User: How can a binder grip a site where aromatic side chains and exposed loop backbone lie among charges of both signs? The target is an FHA domain protein from Streptosporangiales.

Target sequence: MNEVGRGGARWRAIVGADPAYYQYMVDQGMLDPERIVFPVGLRRRGVPLEGERVRVGRGNRARGLVPEIDLGGTGGDPAVSQIHAVLLARPGGTWVLIDPGSTNGTTINGTADPIGRDVAVPLNDGDRIYLGAWTVIILQKGWSR

Starting minibinder: MEEPPTPEERRYYREEMRFKRRAMRRLRRRIRRKGGKARKARLWLKAIRKVERLYRKGGINGLLEYEAKMEGFPSVEAYRRFLREQ

Co-folded model of the target and the binder:
């Protein structure tokens, strides 16, 4: 028997780049557009949310740190911390977002202020998480396939 | 020649614009509440309003043109081809 199949919602994260967020970061003076250029041909990708913990970040290959949502490597977001955010499963099949102390902060749903460090923020279907120089993560509940 | 948007593109950009319009309302409320302390909200609103205006002016094809330029594609056709091959 699969716990995910008992009528609980399945979730996934759609990872991509948002030009408006990038421009917002430039306008804030948070990045130099001559050094951090909006990515060329970045593929959007879906990552199923599984297990109890999904880490989001650039990782650290030398230390064996490979986040479940890996924003490092070629084409990665240079303004993302090694572990930038963590998604934690809650009883009842929902998820919360935590920023454990990222350098540049994490915002949700187009709010202006970053979420608090170590504060659990409940996630809903369609929520958008912004981090790094241009990264957006869109939550989907009830995803099938 | 310019292609009409696909059903998938229509769903995606409708959801995107619905989200961005909601975000604009939230940001406007914050600006009203915080006044001079709302610099980030004003900048975020400015960036989102640009996308919303491009959508009003040129619809989904207007947004595709903007995204193609931002991602360094030589044309919307090249960008669409890239997206389809994902």
């Amino acid at each position: 028997m699969n716990e995910v199949g008992r009528g609980g919602a399945r979730w996934r994260a759609i990872v991509g780049a948002d030009p408006a967020y990038y421009q917002y970061m430039v306008d804030q003076g948070m990045l130099d557009p001559e050094r951090i250029v909006f990515p060329v041909g970045l593929r959007r990708r879906g990552v199923p949310l599984e297990g109890e913990r999904v880490r989001v970040g650039r990782g650290n290959r030398a230390r064996g740190l490979v986040p479940e949502i890996d924003l490092g490597g070629t084409g990665g977001d240079p303004a993302v911390s090694q572990i930038h955010a963590v998604l934690l499963a809650r009883p009842g099949g929902t998820w919360v977002l935590i920023d454990p102390g990222s350098t540049n902060g994490t915002t949700i749903n187009g709010t202006a202020d970053p979420i608090g460090r170590d504060v659990a923020v409940p996630l809903n279907d369609g929520d958008r998480i912004y981090l790094g120089a241009w990264t957006v993560i869109i939550l989907q509940k009830g995803w099938s396939r | 020649m310019e292609e009409p948007p696909t059903p998938e593109e229509r769903r995606y950009y409708r959801e995107e614009m619905r989200f961005k319009r909601r975000a604009m309302r939230r940001l406007r409320r914050r600006i009203r509440r915080k006044g001079g302390k709302a610099r980030k909200a004003r900048l975020w609103l400015k960036a989102i309003r640009k996308v919303e205006r491009l959508y009003r002016k040129g619809g989904i094809n207007g947004l595709l043109e903007y995204e193609a330029k931002m991602e360094g594609f030589p044309s919307v056709e090249a960008y669409r081809r890239f997206l389809r091959e994902q």

Advisor: It has to combine nonpolar packing with well-placed polar groups. Every structure and binding effect here is computed by a predictive model, not measured. Each round mutates the reference, the best binder so far, and residues are the binder's unless marked as the target's.

User: What do W44R and A47L do? In helix 2, both original residues touch target A20 and Y24, and W44 also meets target Y21, Y130 and G110.

Advisor: Predicted binding is greatly reduced, and no reliable complex emerges. Arginine probably suits this tyrosine-lined patch poorly, though leucine may contribute.

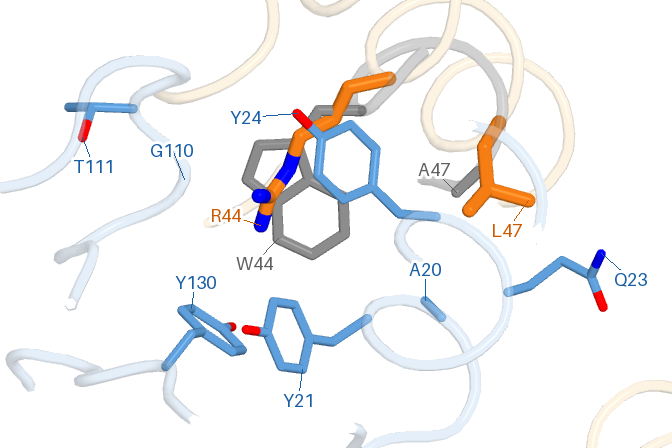
W44R and A47L near target A20, Y24 and Y130, with old side chains gray, new ones orange and target residues blue. In every panel, a dashed line is a polar contact in that particular model; only those that persist from model to model count as bonds in the text.

User: And E3K with R30E? E3 has no lasting contact, while R30 in helix 1 pairs with target D113.

Advisor: Predicted binding is improved, making this the reference. K3 stays free, and E30 sits near target D113 despite their like charges. K34 takes over the salt bridge, which may compensate.

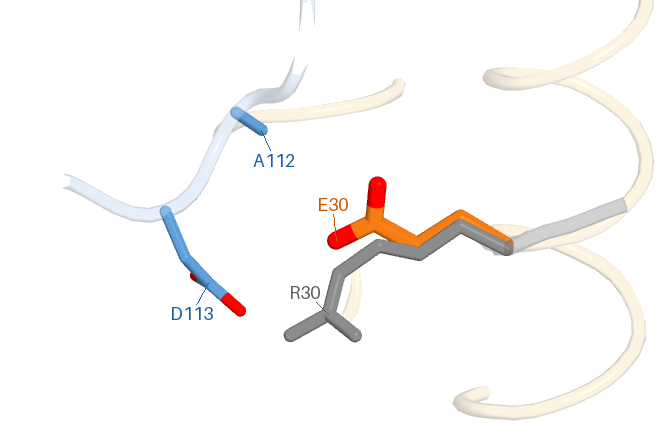
R30E beside target A112 and D113.

User: What about R26F, E30F, K40M and L83Y? R26 hydrogen-bonds to the target's N109 backbone, E30 neighbours target D113, K40 grazes target Y24, and L83 is free.

Advisor: The four sharply reduce predicted binding. With no dependable placement of the binder, contacts cannot identify the cause.

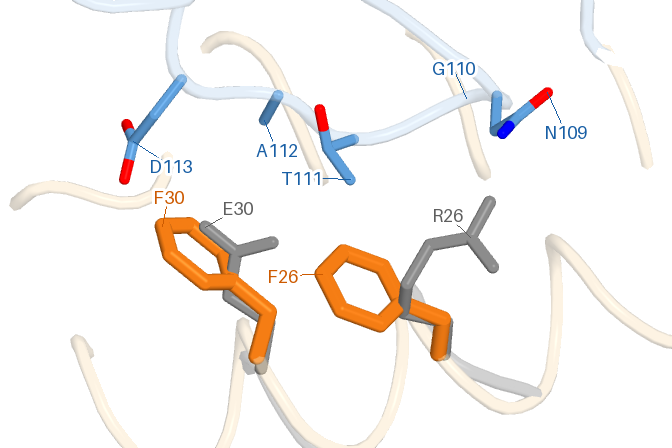
R26F and E30F, overlaid on the earlier pose, near target N109 and D113.

User: Suppose R26F comes with Y12R, V51G and E85H? Y12 packs against and hydrogen-bonds to target R44, while V51 and E85 skim target A20 and R43, respectively.

Advisor: Predicted binding is again greatly reduced. R12 faces target R44 and R128, suggesting repulsion. F26 trades a hydrogen bond for contact with target T111, and K20 loses its salt bridge to target D18.

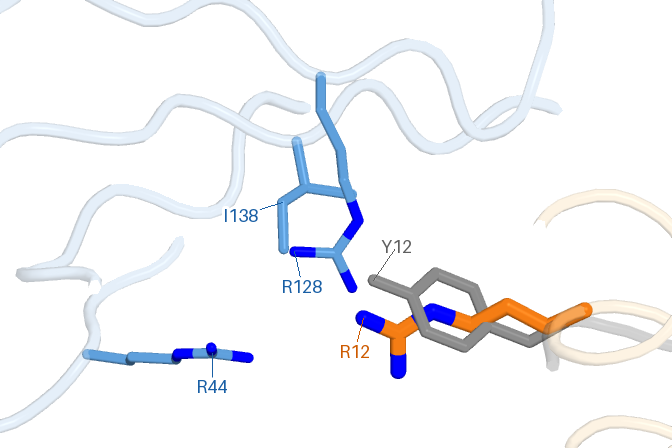
Y12R near target R44 and R128, with the old binder overlaid on the new pose.

User: How do F19N and R39Q fare? F19 lies against target N109, R128 and Y130, and R39 brushes target D27 and Q28.

Advisor: Predicted binding is essentially unchanged, so the reference stays. N19 hydrogen-bonds to target R128, perhaps offsetting the lost ring, while Q39 makes no lasting contact.

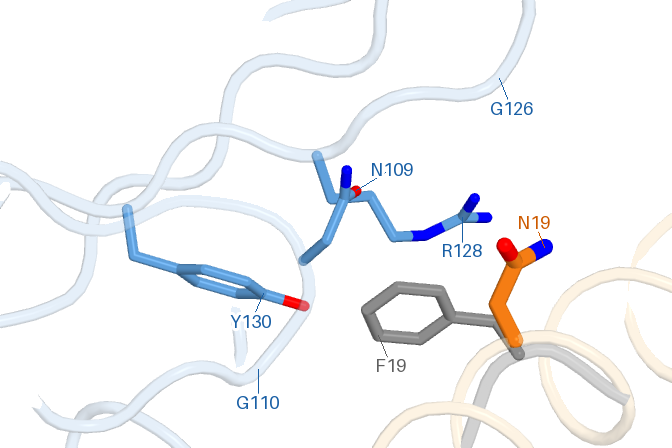
F19N beside target N109, R128 and Y130.

User: And E30V with E71Q? E30 sits by target D113, and E71 in helix 3 touches target F38 and bonds backbone to backbone with target G41.

Advisor: This pair improves predicted binding and is carried forward. Q71 hydrogen-bonds to the target's G41 and L42 backbone, while V30 is free. A neutral amide can donate bonds that glutamate cannot, which may help, but neither mutation is isolated.

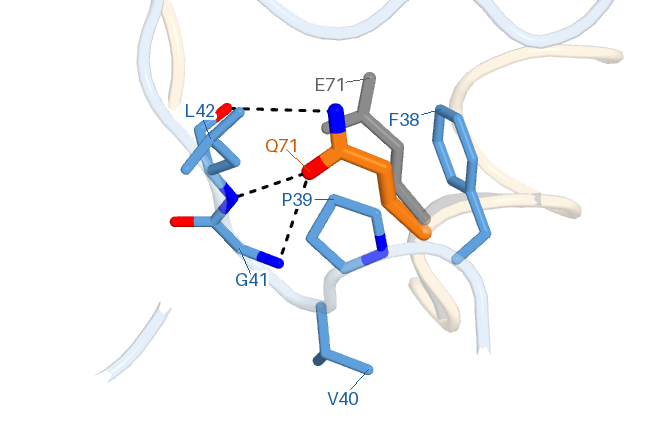
E71Q beside target F38, G41 and L42.

User: What happens with R26K and W44F? The originals hydrogen-bond to the target backbone at N109 and G110, respectively.

Advisor: Predicted binding is reduced. Both bonds vanish, and F44 keeps the target's tyrosines but loses target A20. Phenylalanine lacks tryptophan's breadth and ring NH, and lysine is shorter than arginine, so either could be responsible.

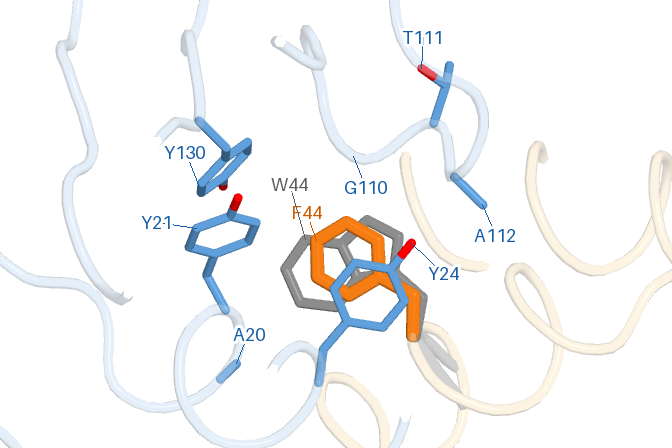
W44F among target Y21, Y24, G110 and Y130.

User: What of F19H, K40M, A47S and E85S? F19 and A47 rest against target Y130 and A20, while K40 and E85 graze target Q28 and R43.

Advisor: Predicted binding stays about level, and none is kept. H19 loses target Y130, but S47 hydrogen-bonds to the target's A20 backbone and S85 to target R43. Gains and losses may cancel.

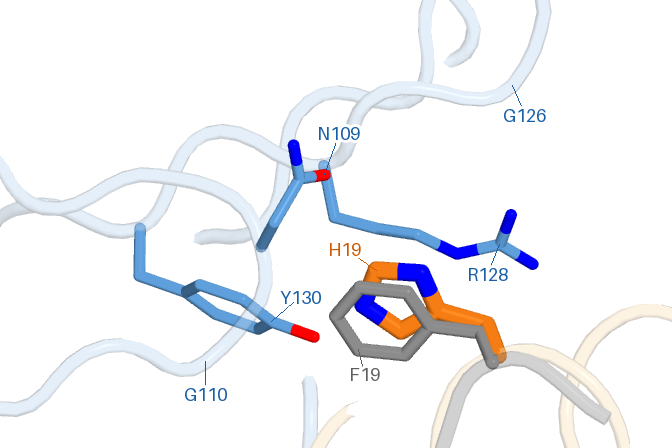
F19H near target N109, R128 and Y130.

User: And K40R with A47F? K40 lightly touches target Q28 and D113, and A47 sits against target A20 and Y24.

Advisor: There is no appreciable change in predicted binding, so the reference holds. R40 forms a salt bridge with target D113, and F47 extends to target Q23 and D27. The contacts don't explain why nothing is gained.

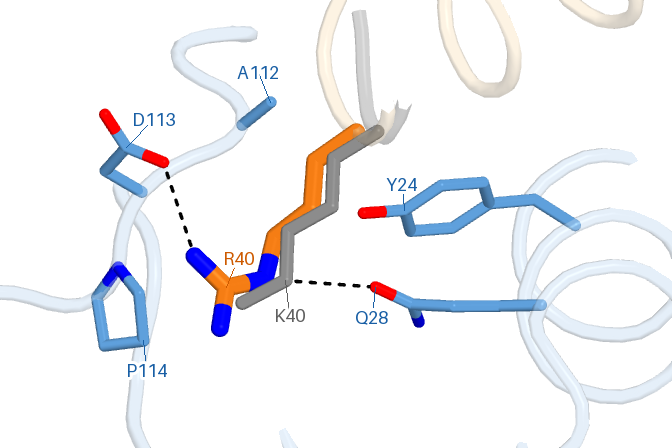
K40R near target Q28, A112 and D113.

User: How about E15R and F82W? E15 skims target R128, while F82 in helix 4 covers target G41, L42 and R43.

Advisor: They reduce predicted binding. W82 covers the same residues but loses a backbone hydrogen bond to target R43. Its bulk may shift the fit, or R15 may be unfavorable near target R128.

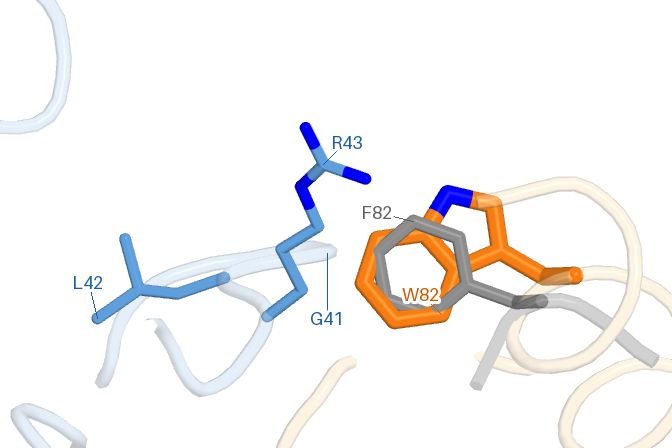
F82W against target G41, L42 and R43.

User: What follows from A41L, W44S, I48K and F82I? A41 and I48 graze target A112 and A20, W44 fills the tyrosine patch, and F82 lies along target G41 to R43.

Advisor: Predicted binding is severely reduced, with no credible docked arrangement. Removing two large aromatic groups plausibly strips away too much packing.

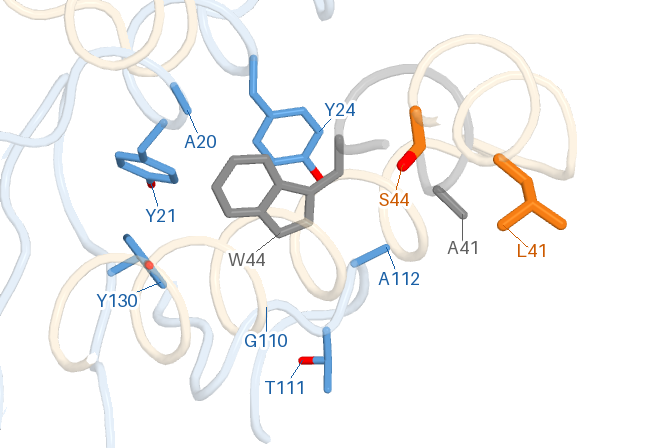
W44S and A41L, overlaid on the earlier pose, near target Y24, A112 and Y130.

User: And F73Y with E85A? Loop residue F73 rests on target G41, and E85 just reaches target R43.

Advisor: Predicted binding is reduced. Both positions keep their contacts, but Q71 loses its hydrogen bond to target G41, so a small local shift may be responsible.

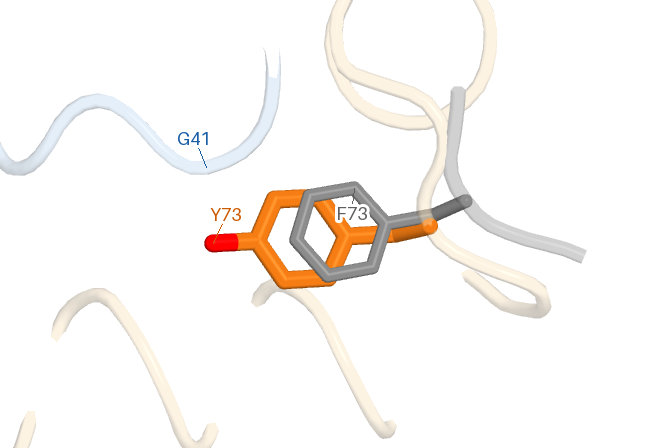
F73Y beside target G41.

User: What do V30E, I48L, I60V and Q71Y do? V30 and I60 are free, I48 brushes target A20, and Q71 contacts target F38, G41 and L42.

Advisor: Predicted binding is improved, and all four enter the reference. Y71 packs against target A17, F38, G41 and L42 and hydrogen-bonds to the target backbone at A17 and G41. A ring tipped with a hydroxyl plausibly suits this mix of nonpolar surface and exposed backbone, although the other mutations may share the credit.

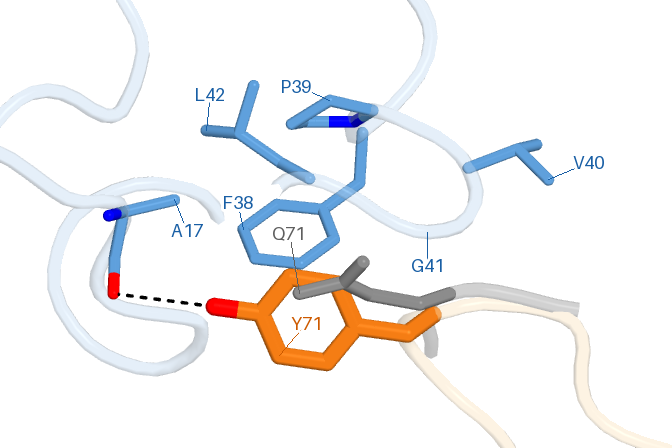
Q71Y among target A17, F38, G41 and L42.

User: What about E30L and F82Y? E30 again neighbours target D113, and F82 spans target G41 to R43.

Advisor: The result is reduced predicted binding. Y82 hydrogen-bonds to the target's L42 and R44 backbone but leaves target G41. Meanwhile F19 loses target Y130 and K20 loses target D18, suggesting a shift that costs more than it gains.

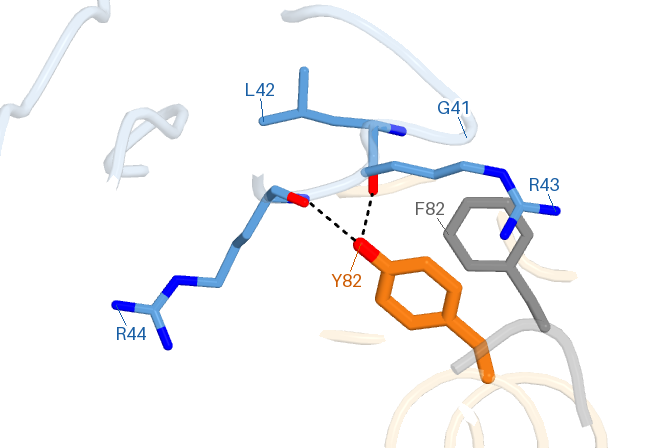
F82Y near target G41, L42, R43 and R44.

User: And R26N, L27I, W44M and Y71I? L27 lies on target T111 and A112, and the other three all hydrogen-bond to target backbone.

Advisor: Predicted binding is strongly reduced. Those bonds disappear, M44 retains only target Y24, and I71 sits against target F38, P39 and V40. Weakening both aromatic contact points at once is a likely cause.

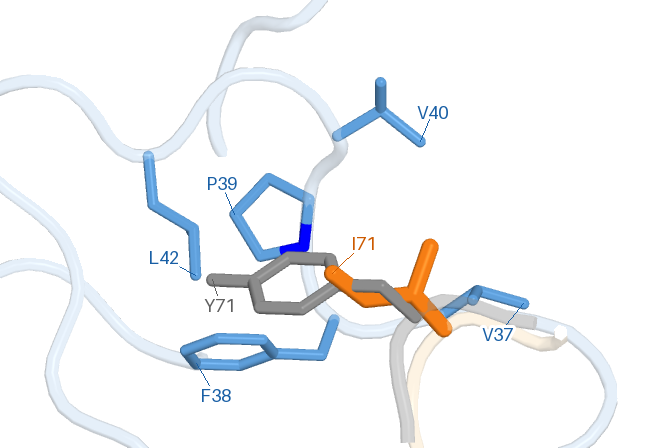
Y71I near target F38, P39 and V40, with the old binder overlaid on the new pose.

User: How do L27F, E30V, Y71D and E85M fare? L27 touches target T111, E30 neighbours target D113, Y71 spans target A17 and F38, and E85 now pairs with target R43.

Advisor: Together they greatly reduce predicted binding. D71 contacts only target V40 and G41, M85 loses the salt bridge, and W44 loses its bond to target G110. These losses probably outweigh F27's added packing on that glycine.

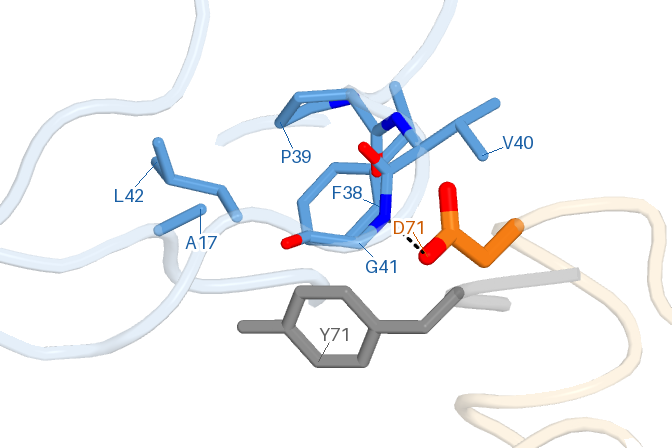
Y71D near target F38, V40 and G41.

User: What of F19Y and K40R? F19 meets target N109, R128 and Y130, and K40 now rests on target Y24 and Q28.

Advisor: Predicted binding is reduced. Y19 gains a hydrogen bond to the target's G110 backbone while W44 loses its own, which suggests competition. R40's move to target A112 and D113 could also matter.

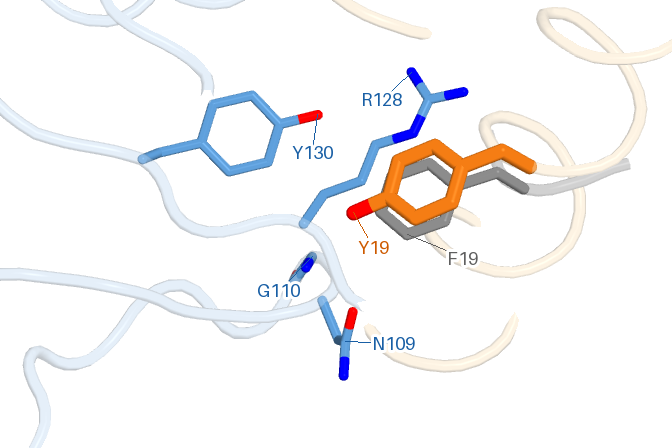
F19Y beside target N109, G110 and Y130.

User: And L48Y with Y71M? L48 grazes target A20, while Y71 touches target A17, F38, G41 and L42.

Advisor: Here predicted binding is sharply reduced. Y48 hydrogen-bonds to target Y130, but M71 keeps only target F38 and G41. Methionine may be a poor substitute for the ring and hydroxyl, or the larger Y48 may disturb the fit.

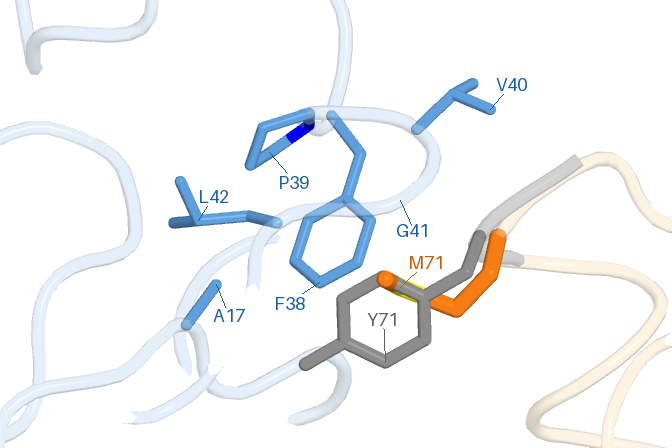
Y71M among target A17, F38, G41 and L42.

User: What happens with F19W, E30K, R39A and Y66F? F19 and Y66 lie against target Y130 and P19, E30 is near target D113, and R39 skims target D27.

Advisor: Predicted binding is greatly reduced. Both new rings keep the old partners, and K30 pairs with target D113 as K34 lets go. L27 loses target T111, but the contacts hardly explain so large a drop.

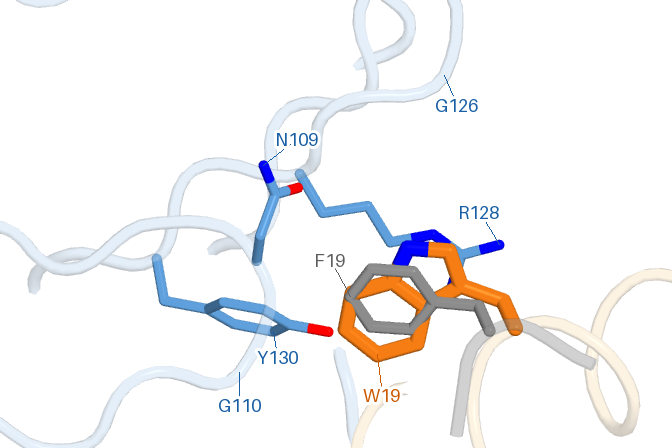
F19W near target N109, R128 and Y130.

User: Which design comes out best overall?

Advisor: The reference from round 13, carrying E3K, R30E, I48L, I60V and E71Y relative to the start. Its predicted binding is greatly improved, and its interface is modelled with confidence.

Final sequence: MEKPPTPEERRYYREEMRFKRRAMRRLRREIRRKGGKARKARLWLKALRKVERLYRKGGVNGLLEYEAKMYGFPSVEAYRRFLREQ

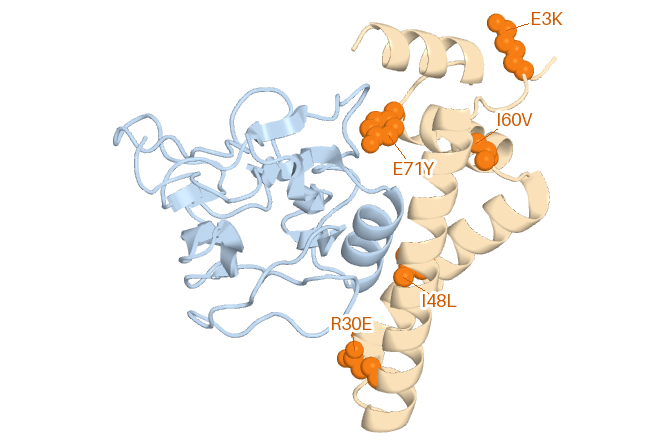
The final complex, with the target pale blue, the binder pale orange and side chains that differ from the start as orange spheres.

User: So what does this target want from a binder?

Advisor: The predictions favor aromatic side chains that both pack and hydrogen-bond to backbone: W44 among the target's tyrosines and at its G110, and Y71 between target A17 and the target loop from F38 to L42. They favor keeping phenylalanine at 73 and 82 along that loop, with L43, Y66 and M70 adding packing.

Around this core, R26 bonds to the target's N109 backbone, while E16, K20, K34 and E85 pair with target R128, D18, D113 and R43, respectively. Position 19 appears to tolerate smaller polar residues, and 47 either serine or phenylalanine.

The predictions argue against replacing W44 or Y71, enlarging the rings at 19, 73 or 82, and adding positive charge at 12 or 15 near the target's arginines. Extra contacts alone do not ensure better predicted binding, and because every round combines mutations, each single-position preference remains an inference.